Designing an antibody Fv against sheep growth-regulated alpha protein

Target, growth-regulated alpha protein from Ovis aries: APVVNELRCQCLQTVQGIHLKNMQSVKVTPPGPHCGQTEVIATLKTGQEVCLNPAAPMVKKIIDKMLNQASSN

Starting Fv, numbered sequentially along each chain: VH: EVQLVESGAEVKKPGSSVKVSCKASGDSLRNYGISWVRQAPGQGLEWMGGIISLFGLTNYAQKFQGRVTITADESTSTAYMELSSLRSEDTAVYYCARLTDKDDEIFETGLYMDVWGQGTTVTVSS VL: QSALTQPASVSGSLGQSVTISCTGSSSDFSDGNGLSWYQQHPGKAPNLMIYDNKRSSGVSNRFSGSKSGNTASLTISGLQAEDEADYYCSSSSPDFTSVFGGGTKLTVL

Predicted starting complex, target first:
């Protein structure tokens, strides 16, 4: 798939994993007009935002639950 | 201080199901994962599966796929493990354990079981 | 998921050192996996001793962990009677799956 201009994507770099005790929430944004890749952004309990790697095993499960499997809550 | 308290011992017949509860106190169940580990008499520890309560994500050991269901109820801070189609080989102590990452390494993906329930003895006999 | 391999038993005399090995596949030891060690006394729940290269809170500095390649090692120095227990290594992947070794019975002579 063609790479969207990274200056328009929010996530310029990602980390590989999830620090469960530091997580407040996560937001999954599907591909769209400004970014051709799925972006997964976690908000830490400190308020800091970090980008998670969509290819990481747990992140793949989060994406599947939030975008692809869920017809329910 | 975080504690996990499991439900009491069960005696079950082959072919039935058992549902073990694991109540968390001292911290929110949603801040950590819960793993379920069993130990048959005289045997080692065997991971069955786990849940990340924040996302409702579950994963199961291949051996138990199709027979085990792990859930969590955040309103009561309680996780559950249900094992169906019981056989005598399922006689074991069933532990729940808090699955968490390292406190001082932001974004480290290593996980470990730092708090354990007292264990629930499930005996499957005719 | 394959079990991690540990010796069935090890023994040591009071005051000596012992090392318990834990060997797995390259996937068990891949980057991102957590390696941990648990102590279990008879009739009790397991207790976390070591996670990666750190001791759990309250664990004596006589306990240390290391790994190289696909092998992790738990070393217990200055053996004491209360160290007599079963010891399990575990590997946990980033997708929160886990696997345990078969366990090692430590006898203190």

All structures and binding outcomes described here were computed, and none was measured.

The heavy-chain Gly56Asp + Glu108Asp + light-chain Pro94Gly variant, set against the starting Fv, was predicted to be a stronger binder. It became the template, the best design so far, on which further mutations were made. Gly56 had only grazed target Lys65, whereas Asp56 lay against it with a salt bridge and a backbone hydrogen bond. Positions 108 and 94 made little contact before or after, so the new charge pair was the likeliest contributor, though it was not tested alone.

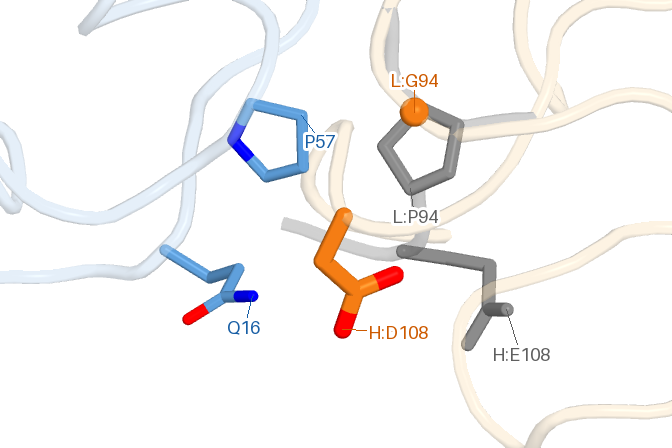
Heavy-chain Glu108Asp and light-chain Pro94Gly near target Gln16 and Pro57, with old side chains gray, new ones orange and target residues blue. Each close-up shows one of several predicted models, with close polar atoms joined by dashes; some don't hold up in repeat predictions, and the text doesn't count them.

The heavy-chain Asn31Tyr + Gly33Lys + light-chain Asp95Gln variant, modelled with the target, seemed a weaker binder than the template and was dropped. Tyr31 kept the hydrogen bond to target Lys45, both Tyr31 and Lys33 pressed against target Leu20, and Gln95 retained its neighbours. However, the pose shifted: heavy-chain Ile52 left Leu20, and heavy-chain Asp101 lost its hydrogen bond to target His19. The added bulk may have crowded this patch.

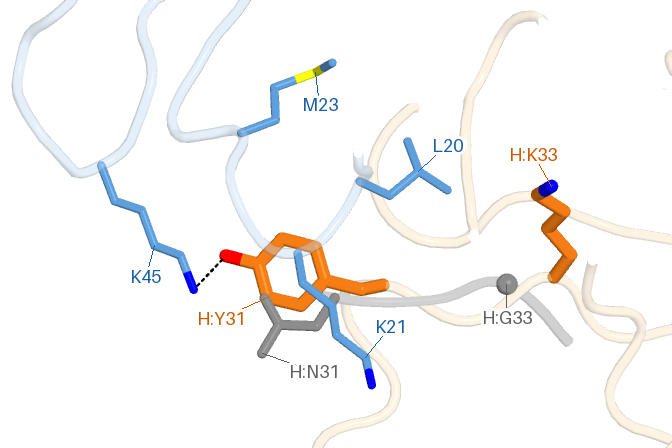
Heavy-chain Asn31Tyr + Gly33Lys with target Leu20, Lys21, Met23 and Lys45.

There was reason to expect that heavy-chain Asp101Pro + Lys102Ala + Glu105Trp weakened binding, so the template stood. Asp101 had hydrogen-bonded to target His19 and the Leu20 backbone, while proline, lacking a polar side chain, merely rested against His19. Trp105 traded a backbone hydrogen bond to His19 for contact with target Gln16 and Gly17, and position 102 remained unengaged. Losing those polar anchors was a plausible cause.

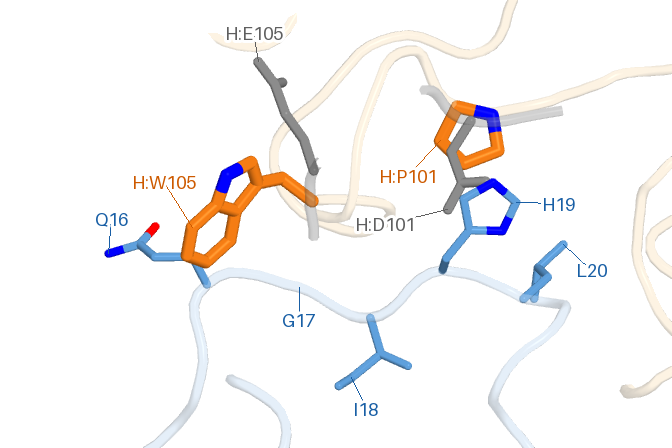
Heavy-chain Asp101Pro + Glu105Trp beside target Gln16 through Leu20.

The light-chain Asp95Trp variant, compared with the template, was predicted to bind far more weakly and was discarded. Asp95 had sat against the target helix at Pro57 and Lys61. Tryptophan instead reached target Leu20, Met58 and Ile62, and heavy-chain Asp56 lost its salt bridge. The large ring apparently intruded on hydrophobic surface used by the heavy chain.

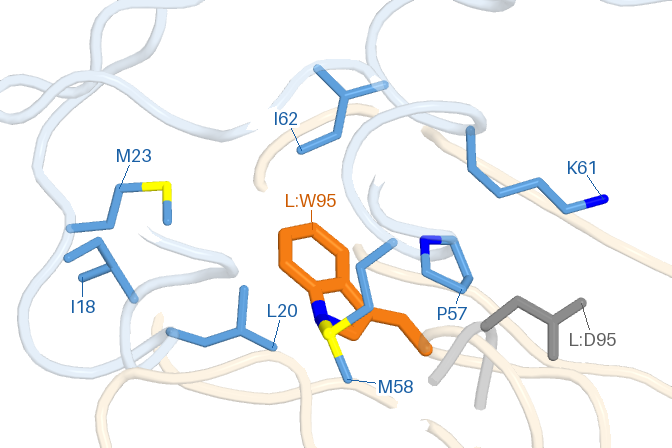
Light-chain Asp95Trp among target Leu20, Pro57, Met58, Lys61 and Ile62.

Modelled in the complex, heavy-chain Asp101Glu + Glu105Gly seemed a slightly stronger binder and became the template. Within CDR-H3, Glu101 preserved the hydrogen bonds of aspartate. Gly105 gave up a backbone bond to target His19, but neighbouring Ile106 gained a backbone pairing with target Ile18 and contact with Leu20. Glycine's flexibility may have let the loop settle more closely.

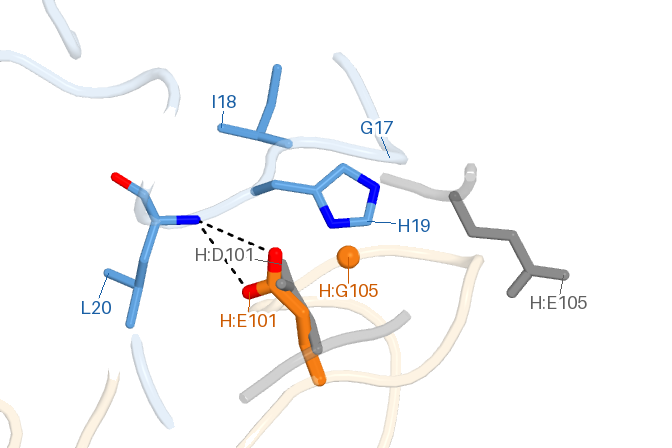
Heavy-chain Asp101Glu + Glu105Gly beside target Gly17 through Leu20.

Heavy-chain Arg30Leu + Ile106Tyr + light-chain Asp95Trp was expected to weaken binding and was not kept. Leu30 lost arginine's hydrogen bond to the target Gln24 backbone. Tyr106 lay along target Gln16 to Ile18, abandoning isoleucine's hydrophobic partners Leu20 and Met58. Trp95 stayed by target Pro57 and Lys61 this time, but several CDR-H2 contacts disappeared. No single mutation could be blamed.

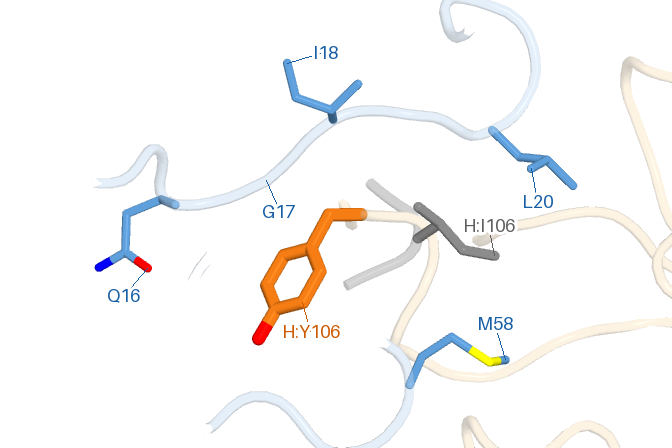
Heavy-chain Ile106Tyr with target Gln16, Gly17, Ile18, Leu20 and Met58.

The heavy-chain Asn31Asp + Gly105Glu + light-chain Gly32Pro variant was predicted to bind about as well as the template, which stayed. Asp31 turned a hydrogen bond with target Lys45 into a salt bridge, and Pro32 gained contact with target Pro57. Meanwhile, heavy-chain Ile106 lost its hold on target Ile18, Leu20 and Met58, so gains and losses may have cancelled.

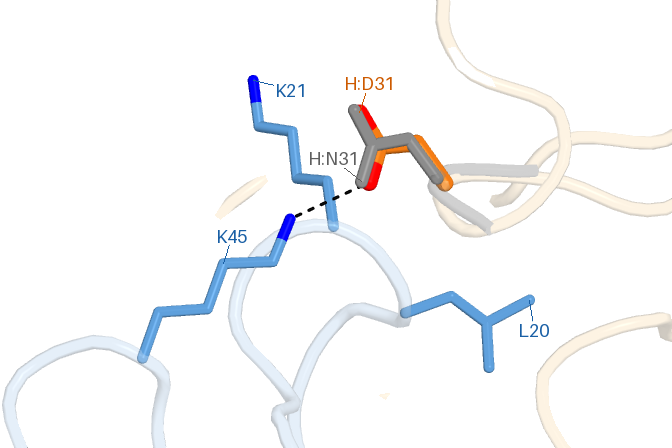
Heavy-chain Asn31Asp near target Leu20, Lys21 and Lys45.

Heavy-chain Asn31Asp alone, modelled with the target, seemed no different as a binder and was not adopted. The salt bridge to target Lys45 formed again, while the one between heavy-chain Asp56 and target Lys65 vanished and CDR-H3 contacts rearranged. An added charge pair need not bring a net gain, partly because both charges must shed water to meet.

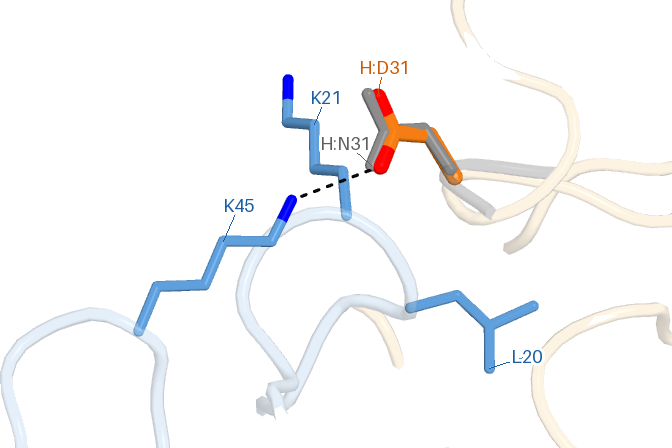
Heavy-chain Asn31Asp with target Leu20, Lys21 and Lys45.

There were grounds to expect that heavy-chain Glu101Asp + Asp108Glu strengthened binding, and this design, which restored two starting residues, became the template. Position 101 kept the same contacts. Asp108 had only brushed target Gln16, whereas the longer glutamate lay against it and hydrogen-bonded to the Gly17 backbone. That extra reach was a likely explanation, although the two mutations were not separated.

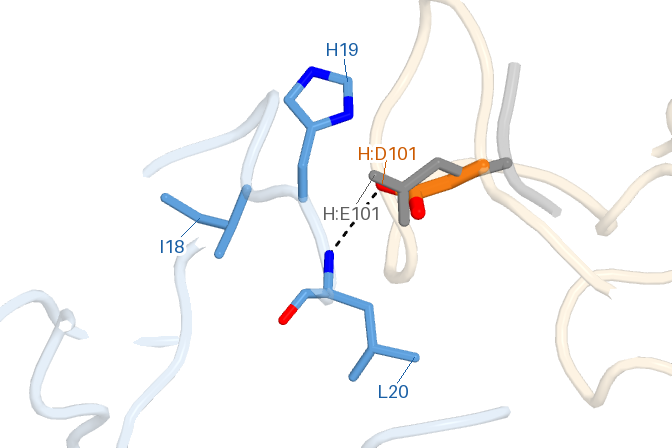
Heavy-chain Glu101Asp beside target Ile18, His19 and Leu20.

The light-chain Asp95Ile variant, set against the template, was a stronger predicted binder and was carried forward. This CDR-L3 position touched target Pro57 and Lys61 both before and after, so the contacts alone did not explain the gain. Isoleucine plausibly suited the proline ring and lysine's hydrocarbon stem better than a carboxylate did, without the bulk of tryptophan.

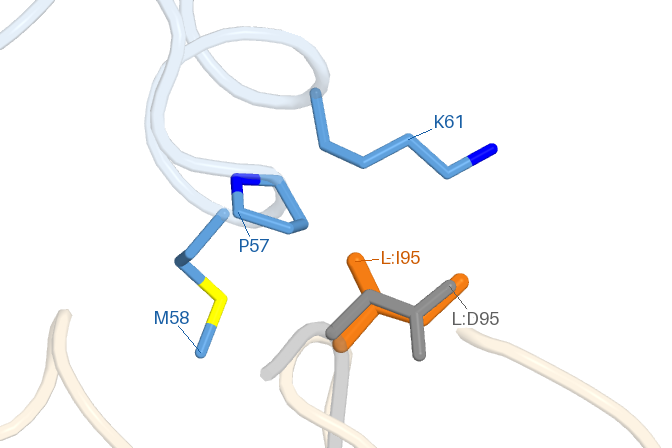
Light-chain Asp95Ile with target Pro57, Met58 and Lys61.

In the modelled complex, heavy-chain Asn31Asp + Glu108Gln seemed to bind much like the template, which was retained. Asp31 again paired with target Lys45. Gln108 stayed against target Gln16 but lost the hydrogen bond to Gly17, suggesting that this bond was dispensable when side-chain length was preserved.

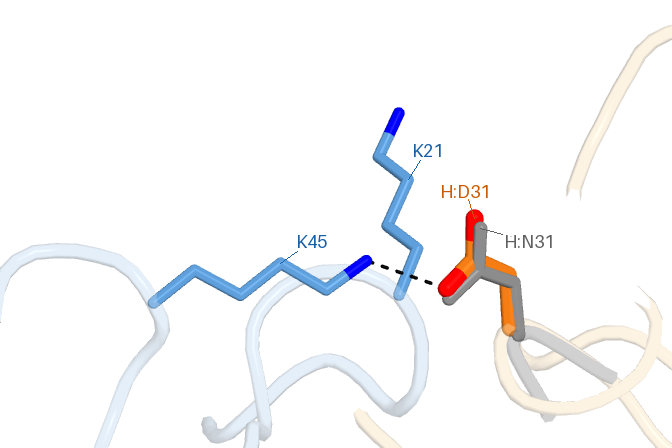
Heavy-chain Asn31Asp beside target Lys21 and Lys45.

There was reason to expect weaker binding from heavy-chain Glu108Gly, and it was set aside. Removing the side chain erased the hydrogen bond to target Gly17 and most of the contact with Gln16. Since glutamine had been tolerated, the lost packing probably mattered more, though glycine may also have loosened the loop.

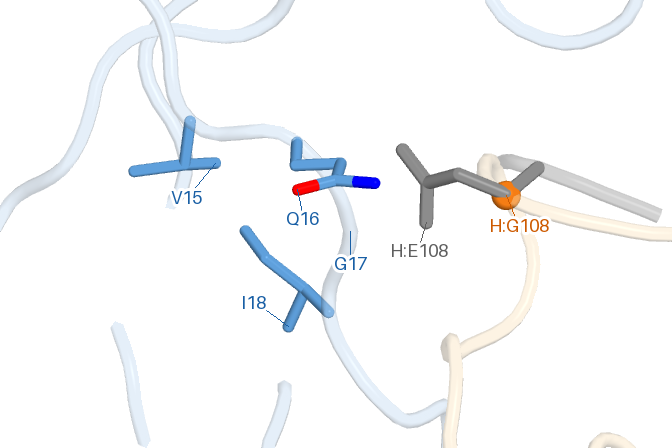
Heavy-chain Glu108Gly near target Val15 through Ile18.

The light-chain Ser56Ala + Gly94Pro + Ile95Asp variant was predicted to bind far more weakly than the template and was rejected. Position 56 made no lasting contact in either form. Pro94 met target Pro57, and Asp95 gained a salt bridge to Lys61, yet heavy-chain Ile106 left target Met58 and heavy-chain Glu108 lost its bond to Gly17. Undoing the favourable Ile95 probably accounted for part of the decline.

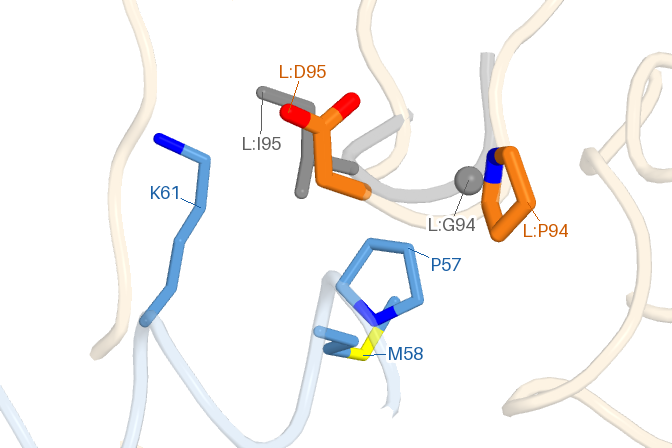
Light-chain Gly94Pro + Ile95Asp with target Pro57, Met58 and Lys61.

The heavy-chain Gly105Glu + Glu108Lys variant, modelled on the target, appeared a weaker binder, leaving the template unchanged. Glu105 made fuller contact with target Gly17 to His19, but heavy-chain Asp101 lost its hydrogen bond to His19. Lys108 still touched target Gln16 without bonding to Gly17, and heavy-chain Leu54 left target Leu20 and Met23. Either the added bulk or the reversed charge could have been responsible.

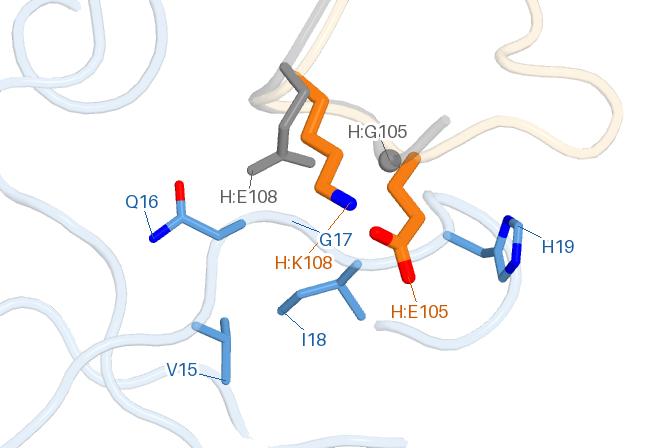
Heavy-chain Gly105Glu + Glu108Lys along target Val15 through His19.

Heavy-chain Leu54Tyr + Phe55Ile + Asp56Gln was expected to make binding far weaker and was discarded. The complex could not be modelled reliably, so its new contacts were unknown. In the template, Leu54 and Phe55 had together covered target Leu20, Met23, Val26, Met58 and Ile62, while Asp56 paired with Lys65. Changing all three presumably disrupted both the shape and the charge match of CDR-H2.

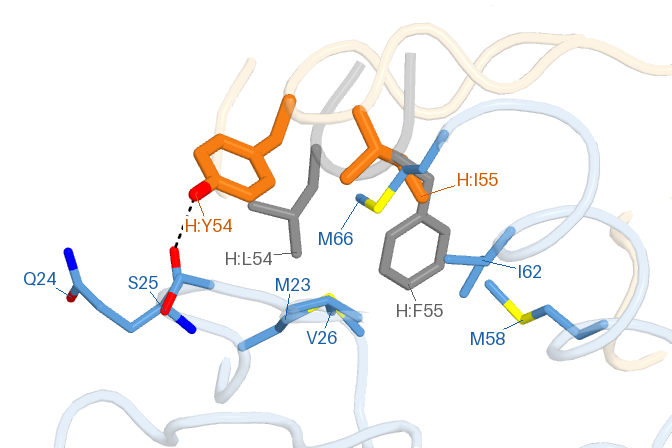
Heavy-chain Leu54Tyr + Phe55Ile with target Met23, Val26, Met58 and Ile62.

The best design overall carried heavy-chain Gly56Asp + Glu105Gly + light-chain Pro94Gly + Asp95Ile. It was predicted to bind far more strongly than the starting Fv, with a confidently modelled interface.

Final design: VH: EVQLVESGAEVKKPGSSVKVSCKASGDSLRNYGISWVRQAPGQGLEWMGGIISLFDLTNYAQKFQGRVTITADESTSTAYMELSSLRSEDTAVYYCARLTDKDDGIFETGLYMDVWGQGTTVTVSS VL: QSALTQPASVSGSLGQSVTISCTGSSSDFSDGNGLSWYQQHPGKAPNLMIYDNKRSSGVSNRFSGSKSGNTASLTISGLQAEDEADYYCSSSSGIFTSVFGGGTKLTVL

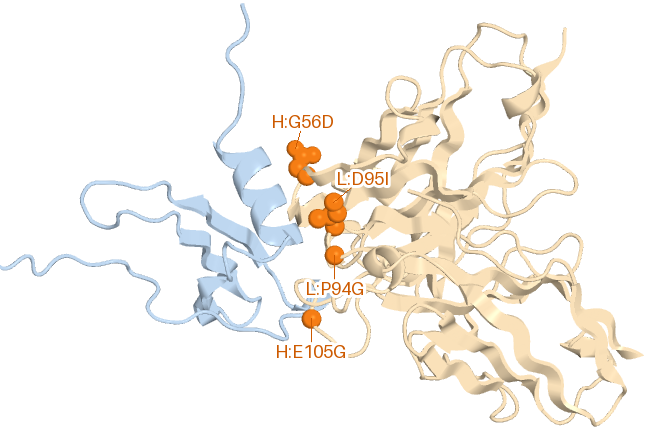
The final complex, with the target pale blue, the binder pale orange and side chains that differ from the start as orange spheres.

The predictions favoured hydrophobic cover for the target surface around Leu20, Met23, Met58 and Ile62. Heavy-chain Phe55 and Phe107 supplied aromatic rings, supported by aliphatic Ile52, Leu54 and Ile106 and by light-chain Phe96. Beside target Pro57 and Lys61, a medium-sized nonpolar residue was preferred at light-chain 95.

Around this core, the favoured heavy chain had a carboxylate at 101 for target His19 and the Leu20 backbone, aspartate at 56 facing Lys65, glutamate or glutamine at 108 reaching Gln16, and probably a flexible glycine at 105. Asparagine and aspartate served about equally at heavy-chain 31. The predictions argued against tryptophan at light-chain 95 and glycine at heavy-chain 108. Less directly, from combined mutations, they also disfavoured enlarging heavy-chain 31 and 33, putting proline at 101 or tyrosine at 106, and replacing 54 to 56 together.